# Nanobody design against a Clostridium toxin C-terminal domain

The target is a toxin C-terminal domain-containing protein from Clostridium; the sequence used may be just one domain.

Target sequence: MKKKLKNKFEKPVRHPIPKIPPEGYLKINQRSRCGQAIYFNKKTKIYITPDVDQHNGGYWKVAYSPDALNSKSTRLGTYNKDLSKRIGD

The site spans strand residues Ile46, Val62, Leu76 and Tyr79, and loop residues Tyr25, Lys43, Thr44, Tyr64 and Asp82 through Arg86. The binder is a 113-residue nanobody, numbered sequentially rather than by an antibody scheme.

Starting design: EVQLVESGGGVVQPGGSLRLSCVASRITVELNIMAWYRQTPGNQRDWLATIRHDDRTKYADSVKGRFTVSRDNAKNTVYLQMNSLRPEDTALYYCRDILRGYWGQGTLVTVSS

Predicted structure:
Amino acid sequence: MKKKLKNKFEKPVRHPIPKIPPEGYLKINQRSRCGQAIYFNKKTKIYITPDVDQHNGGYWKVAYSPDALNSKSTRLGTYNKDLSKRIGD
Amino acid sequence: EVQLVESGGGVVQPGGSLRLSCVASRITVELNIMAWYRQTPGNQRDWLATIRHDDRTKYADSVKGRFTVSRDNAKNTVYLQMNSLRPEDTALYYCRDILRGYWGQGTLVTVSS
């Protein structure tokens, strides 16, 4: 009996590191600890940076300050491409 | 498309209270960052309060201790409880999806003696 069971779990889809921020976000002259660009929305006072880990398929780390982006304990979370849905920490 | 509909505004005397509601569609308030703002004529919209997915809140100094933001996830609704209202609280009040910047239509609060 040689039928191999197919792995039923699909791996999370990885996406390229985002280079274009959502509307309203502009690049600032500071980078995350991982060296990624940081973007800021002047109207909402929200900072975002690409989520290089992508463990849960997230696109953006989100926080109230640039430093807070660097730790999951201080950031608001990780979000999808258009910031409409929180994916995780 | 995302819609945010505020209600609960009205005319109230100084020292009074009002509770504003923001009913959301096409977004889930539990999964998002929601906020309240207000605007007086000729001025930009001022941030008042924010509520996170984990119910942690932040307030502008001008309303701290008087206003409370909360939500009801089952009704997909965010609230602003406003106590000890003052004439300077007269404004159009908006809720907002913070990360994407969507606004509701606003609800008018008038505080007058």

Every structure and outcome here is computed, not measured. Each trial modifies the working design, the best so far, and is compared with it. Substitutions are always in the binder. The starting design has no reliably predicted placement on the target.

## Trial 1

T50M in CDR2 and I98T in CDR3 replace residues with no assignable contacts. The pair is predicted to be neutral. Placement remains uncertain, and the starting design stays.

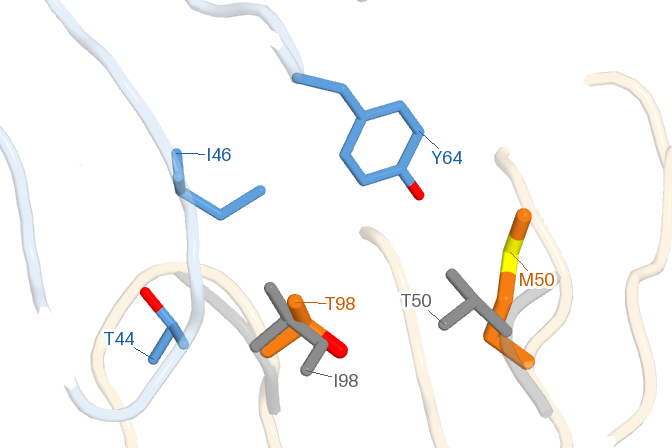
I98T and T50M with target Thr44, Ile46 and Tyr64, showing old side chains in gray, new ones in orange and target residues in blue. Only one of the repeated predictions is pictured each time, with dashes for its possible hydrogen bonds; the text follows the consensus of the predictions, so the two can differ.

## Trial 2

L31V shortens a CDR1 side chain, while L99F and R100N add a ring and remove a charge in CDR3. None has known partners yet. Computed binding goes down, and without a dependable pose the cause is unclear.

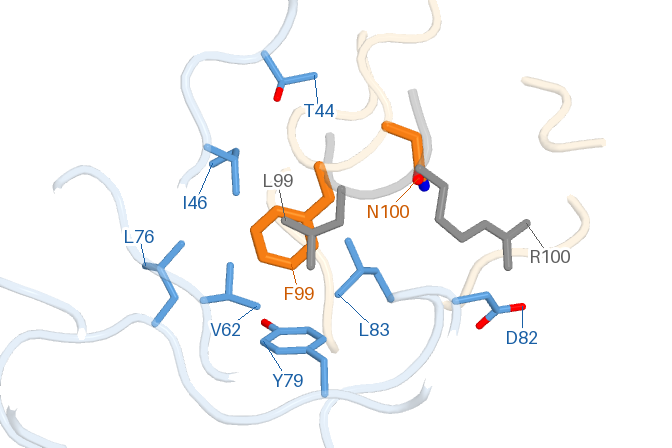
L99F and R100N with target residues including Ile46, Val62, Tyr79 and Asp82.

## Trial 3

N32Y, H53Y and L99Y put a tyrosine in each CDR of the still unplaced binder. The calculation disfavors the set. Although tyrosine is common in antibody interfaces, these produce no trustworthy pose.

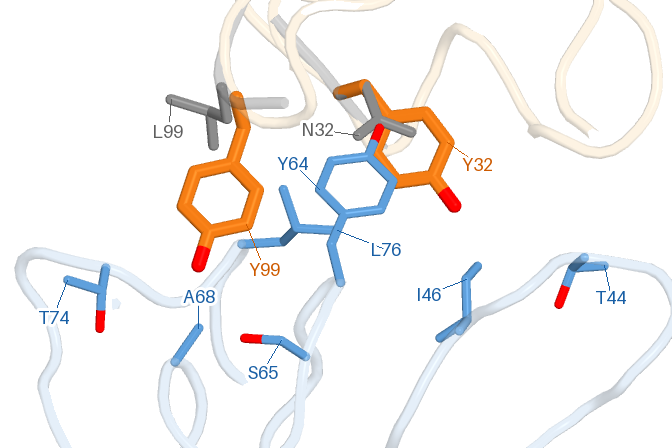
L99Y and N32Y with target residues including Ile46, Tyr64 and Leu76, the old binder overlaid on the new pose.

## Trial 4

T28D, R52D and D54R rearrange charges in CDR1 and CDR2, where contacts are undefined. The variant scores below the starting design. Its placement is also unresolved, leaving no structural explanation.

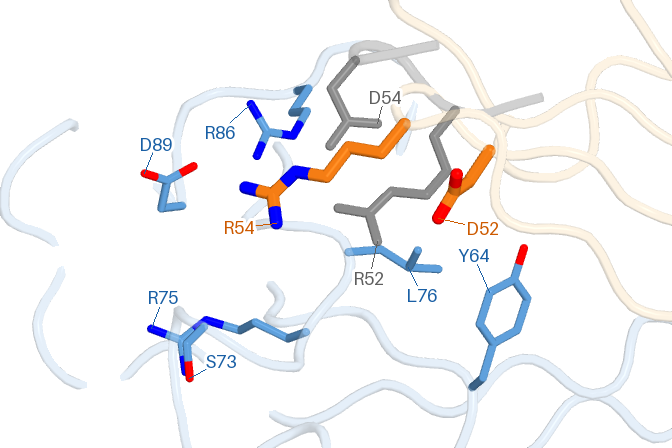
R52D and D54R with target residues including Tyr64, Arg75 and Arg86.

## Trial 5

R56S removes a CDR2 charge and I98H puts a polar ring in CDR3; neither old residue has established contacts. Computed binding goes up sharply, and this becomes the working design.

The binder now has a credible pose. His98 hydrogen-bonds to target Tyr64 and rests against it, while Ser56 has no persistent partner. Histidine may help anchor CDR3, since threonine here did not settle the pose, but losing Arg56 could also matter.

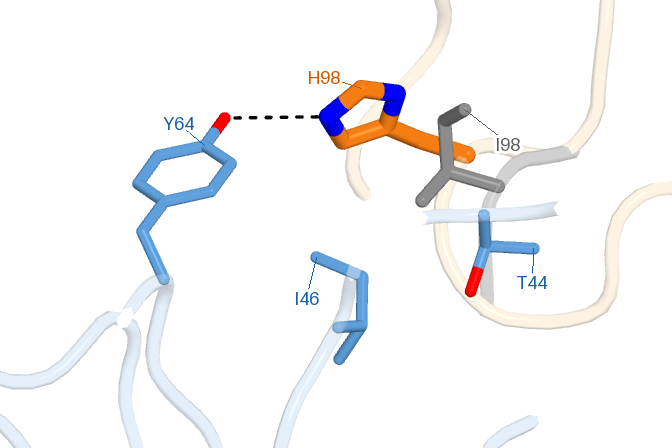
I98H with target Thr44, Ile46 and Tyr64.

## Trial 6

The substitutions are N32G, R100I and G101V. Binder Asn32 hydrogen-bonds to the backbone of target Ser84, Arg100 lies against Leu83 and Ser84, and Gly101 grazes Thr44.

The set is predicted to be strongly deleterious, and the pose becomes unreliable. Branched side chains may suit this stretch of CDR3 less than a flexible arginine and glycine do.

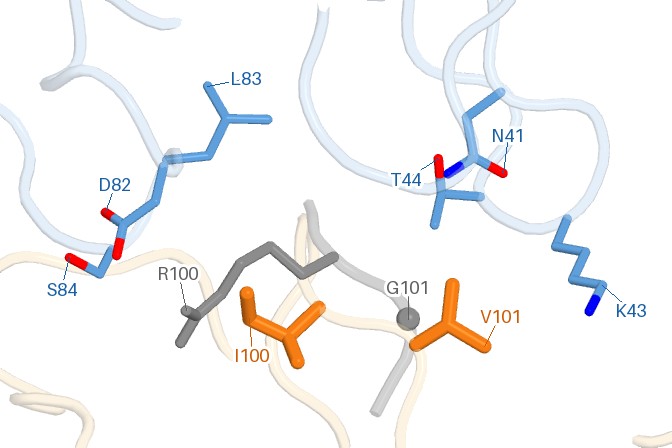
R100I and G101V with target residues including Thr44, Leu83 and Ser84, the variant overlaid on the earlier pose.

## Trial 7

I33V trims a side chain resting on target Leu76. R52E reverses the charge of one that brushes Tyr64 and Leu76.

The variant scores far below the working design and has no dependable placement. The modest contacts at stake do not explain so large a drop.

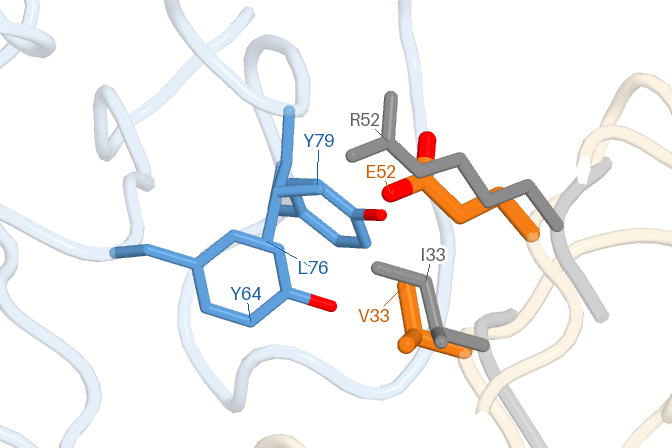
R52E and I33V with target Tyr64, Leu76 and Tyr79.

## Trial 8

This trial combines R52H, R96E and G101L. Binder Arg52 skims target Tyr64 and Leu76, Arg96 hydrogen-bonds to the Lys43 backbone, and Gly101 lightly meets Thr44.

The calculation strongly disfavors it. His52 hydrogen-bonds to Tyr64, which binder Lys58 also contacts, while His98 moves from Tyr64 to Thr44. Leu101 lies against Lys43 and Thr44, Glu96 has no lasting partner, and Ile33 leaves Leu76. The new contacts apparently fail to compensate for the lost ones.

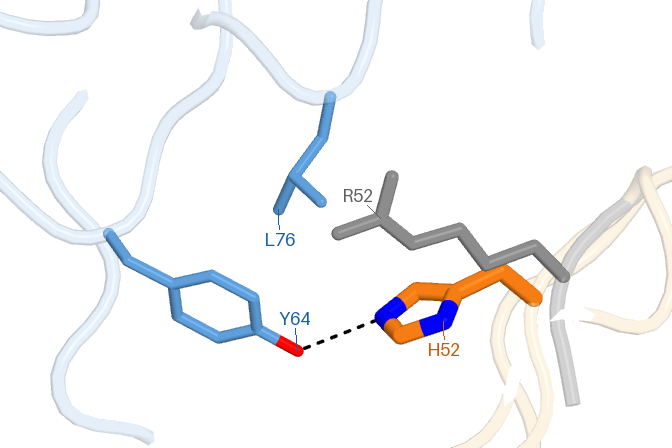
R52H with target Tyr64 and Leu76.

## Trial 9

H98W, L99I and R100I rewrite the middle of CDR3. Binder His98 bonds to target Tyr64, and Arg100 contacts Leu83 and Ser84. Leu99 nestles among Ile46, Val62 and Tyr79, its backbone hydrogen-bonded to Tyr25.

Computed binding goes down steeply, and no reliable pose survives. Isoleucine branches nearer the backbone than leucine and may fit that hydrophobic patch poorly, though either neighboring substitution could be responsible.

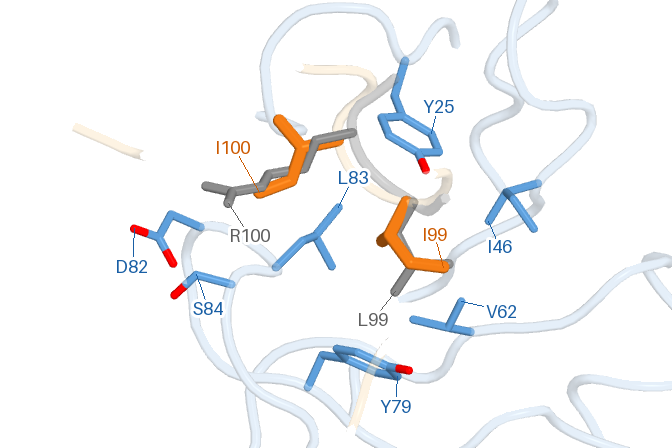
L99I and R100I with target residues including Ile46, Val62, Tyr79 and Leu83.

## Trial 10

N32A, D54G and R96Q alter each CDR. Binder Asn32 and Arg96 hydrogen-bond to the backbones of target Ser84 and Lys43, respectively; Asp54 has no consistent contact.

The set is predicted to be beneficial and is carried forward. Both hydrogen bonds disappear: Ala32 only brushes Ser84 and Gln96 brushes Thr44, while Gly54 remains free. However, binder Ile33 gains target Tyr79, Leu99 gains Leu83, and Arg100 forms a salt bridge with Asp82. The smaller side chains may let the loops seat more closely, but their individual contributions are unknown.

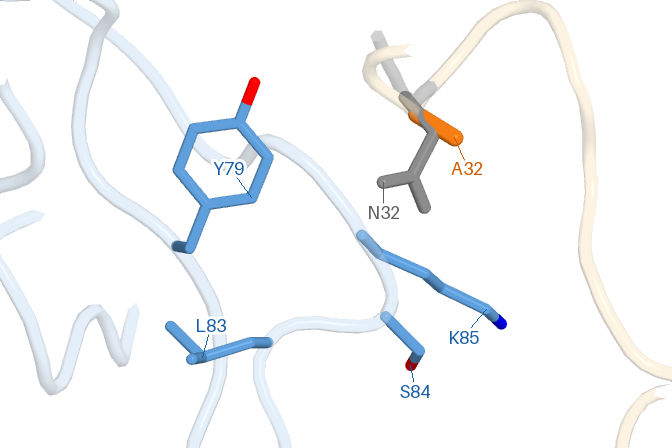
N32A with target Tyr79, Leu83, Ser84 and Lys85.

## Trial 11

L31N and L99K make two leucines polar. Binder Leu31 leans on target Lys85 and shares a backbone-to-backbone hydrogen bond with Arg86. Leu99 occupies the patch formed by Ile46, Val62, Tyr79 and Leu83.

The pair scores far below the working design, with its placement uncertain. Burying lysine's charge among nonpolar groups is probably costly, and L31N may add to the loss.

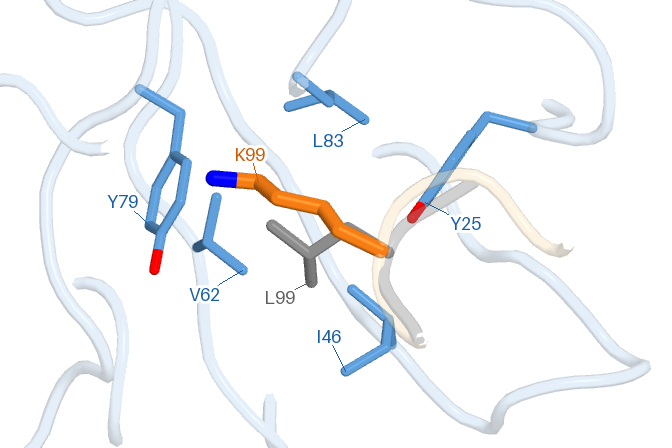
L99K with target Tyr25, Ile46, Val62, Tyr79 and Leu83, the variant overlaid on the earlier pose.

## Trial 12

L31S, H53Y and H98Q come together. Binder Leu31 contacts target Lys85 and Arg86, His53 lies against Arg86 and hydrogen-bonds to it, and His98 now rests on Thr44 and Ile46.

The variant is heavily disfavored by the calculation. Ser31 hydrogen-bonds to Tyr79 and Arg86, and Gln98 to Thr44 and Tyr64. Yet Tyr53 touches Arg86 without bonding, Ile33 loses Tyr79, and Arg100 trades its Asp82 salt bridge for a backbone hydrogen bond. Added polar contacts seem a poor replacement for those lost.

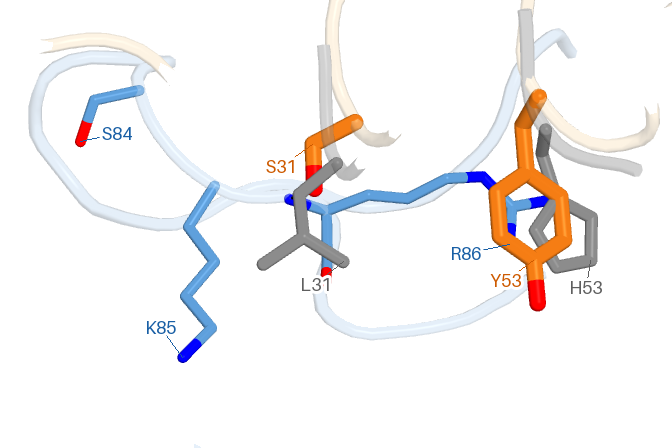
L31S and H53Y with target Ser84, Lys85 and Arg86.

## Trial 13

L31M, H98F and L99F replace the residues lying against target Lys85, against Thr44 and Ile46, and in the hydrophobic patch, respectively.

The predicted effect is severely deleterious, with no convincing pose. Adjacent phenylalanines may crowd the site, suggesting that hydrophobicity alone is insufficient.

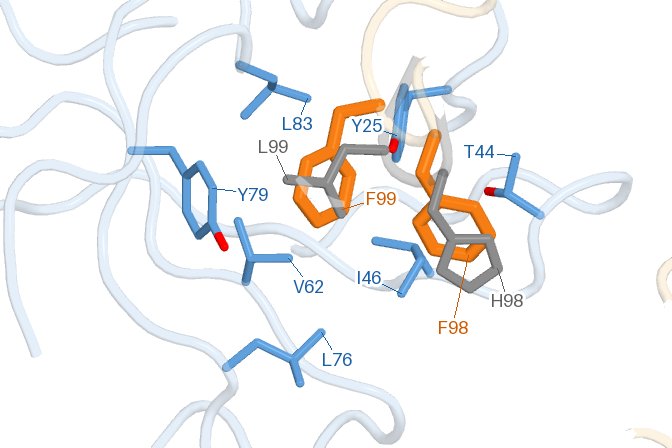
L99F and H98F with target residues including Thr44, Ile46, Val62 and Tyr79.

## Trial 14

L99H, R100N and Y102R all fall in CDR3. Binder Leu99 fills the hydrophobic patch, Arg100 pairs with target Asp82, and Tyr102 has no stable partner.

Computed binding goes far down, and the pose is no longer secure. Histidine probably suits the patch poorly, and neutral asparagine cannot form the salt bridge.

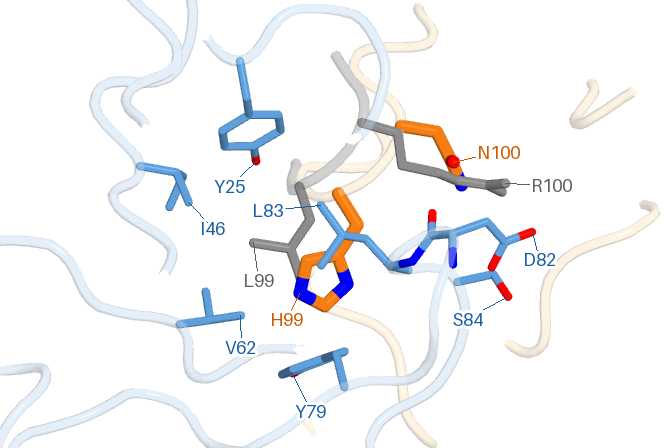
L99H and R100N with target residues including Val62, Tyr79 and Asp82, the variant overlaid on the earlier pose.

## Trial 15

L31I and L99I swap the leucines at target Lys85 and the hydrophobic patch for their isomer. R100Y replaces the arginine spanning Asp82 through Ser84.

This variant scores well below the working design, a large drop that leaves it without a clear placement. Altered branching, the missing charge or both could be responsible.

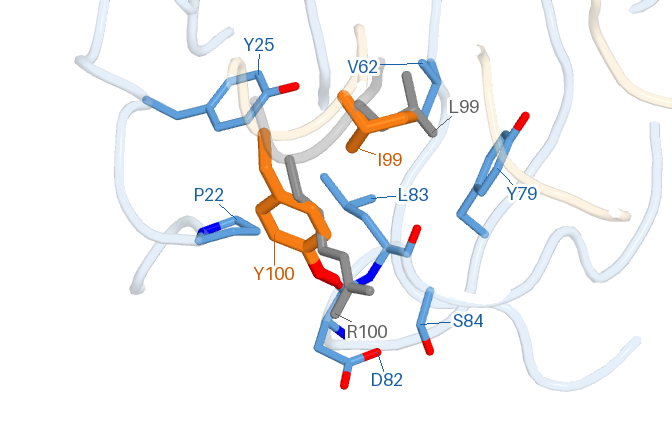
L99I and R100Y with target residues including Tyr25, Val62, Tyr79 and Asp82.

## Trial 16

The substitutions are I27Y, L31K and H53F. Binder Ile27 grazes target Ser84, Leu31 contacts Lys85 and the Arg86 backbone, and His53 hydrogen-bonds to Arg86.

The calculation disfavors the set by a wide margin. Tyr27 and Lys31 retain their predecessors' contacts, while Phe53 touches Arg86 but cannot hydrogen-bond to it. That loss, also seen with Tyr53, may matter, as may placing a positive lysine beside Lys85 and Arg86.

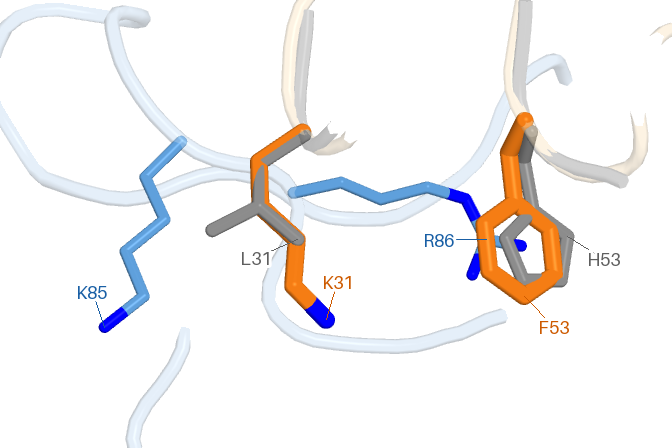
L31K and H53F with target Lys85 and Arg86.

## Trial 17

E30D, I33V and R52E modify CDR1 and CDR2. Binder Glu30 has no regular partner, Ile33 rests on target Leu76 and Tyr79, and Arg52 on Leu76.

Computed binding goes up, and the substitutions are kept. Glu52 hydrogen-bonds to Tyr64 and lies against it and Leu76, while His98 gains a bond to the Thr44 backbone. Val33 only skims Tyr79, and Asp30 stays unengaged. Glutamate plausibly suits the tyrosine hydroxyl, but I33V and R52E were strongly disfavored in trial 7. The difference must involve E30D, the trial 10 substitutions or both.

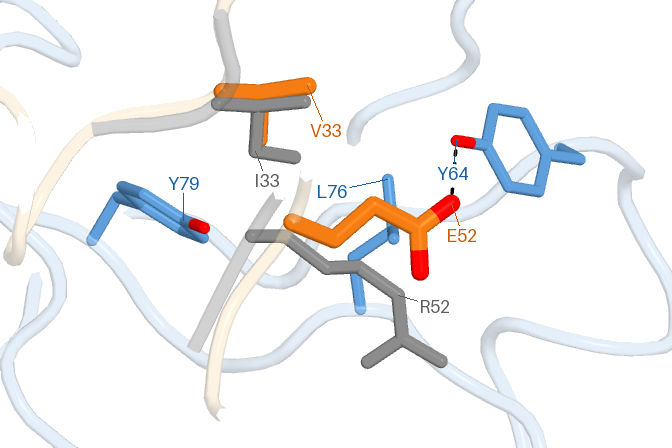
R52E and I33V with target Tyr64, Leu76 and Tyr79.

## What the target wants from a binder

The best design comes from trial 17. It carries E30D, N32A, I33V, R52E, D54G, R56S, R96Q and I98H, scores far above the start, and has a confidently predicted interface.

Final design: EVQLVESGGGVVQPGGSLRLSCVASRITVDLAVMAWYRQTPGNQRDWLATIEHGDSTKYADSVKGRFTVSRDNAKNTVYLQMNSLRPEDTALYYCQDHLRGYWGQGTLVTVSS

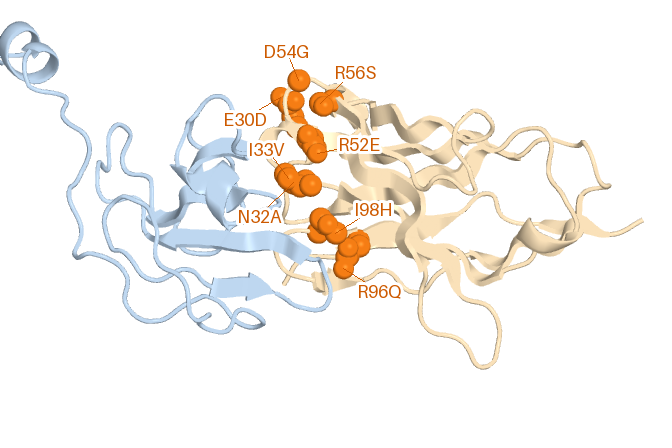
The final complex, with the target pale blue, the binder pale orange and side chains differing from the start as orange spheres.

In CDR3, the predictions favor leucine at 99, set among target Ile46, Val62, Tyr79 and Leu83 with its backbone bonded to Tyr25. Beside it, they favor histidine at 98 against Thr44 and Ile46, and a long, positive arginine at 100 reaching Asp82.

In the other loops, they favor binder Leu31 against target Lys85 and the Arg86 backbone, and a hydrogen-bonding histidine at 53 for Arg86. Binder Glu52 and Lys58 engage Tyr64, although glutamate is favored only in the final sequence context.

The calculations argue against aromatic, charged or beta-branched residues at 99, removing the charge at 100, and replacing Leu31 or exchanging either histidine for a larger ring. Extra hydrogen bonds alone do not ensure better predicted binding. Because every trial combines substitutions, these single-position preferences remain inferences.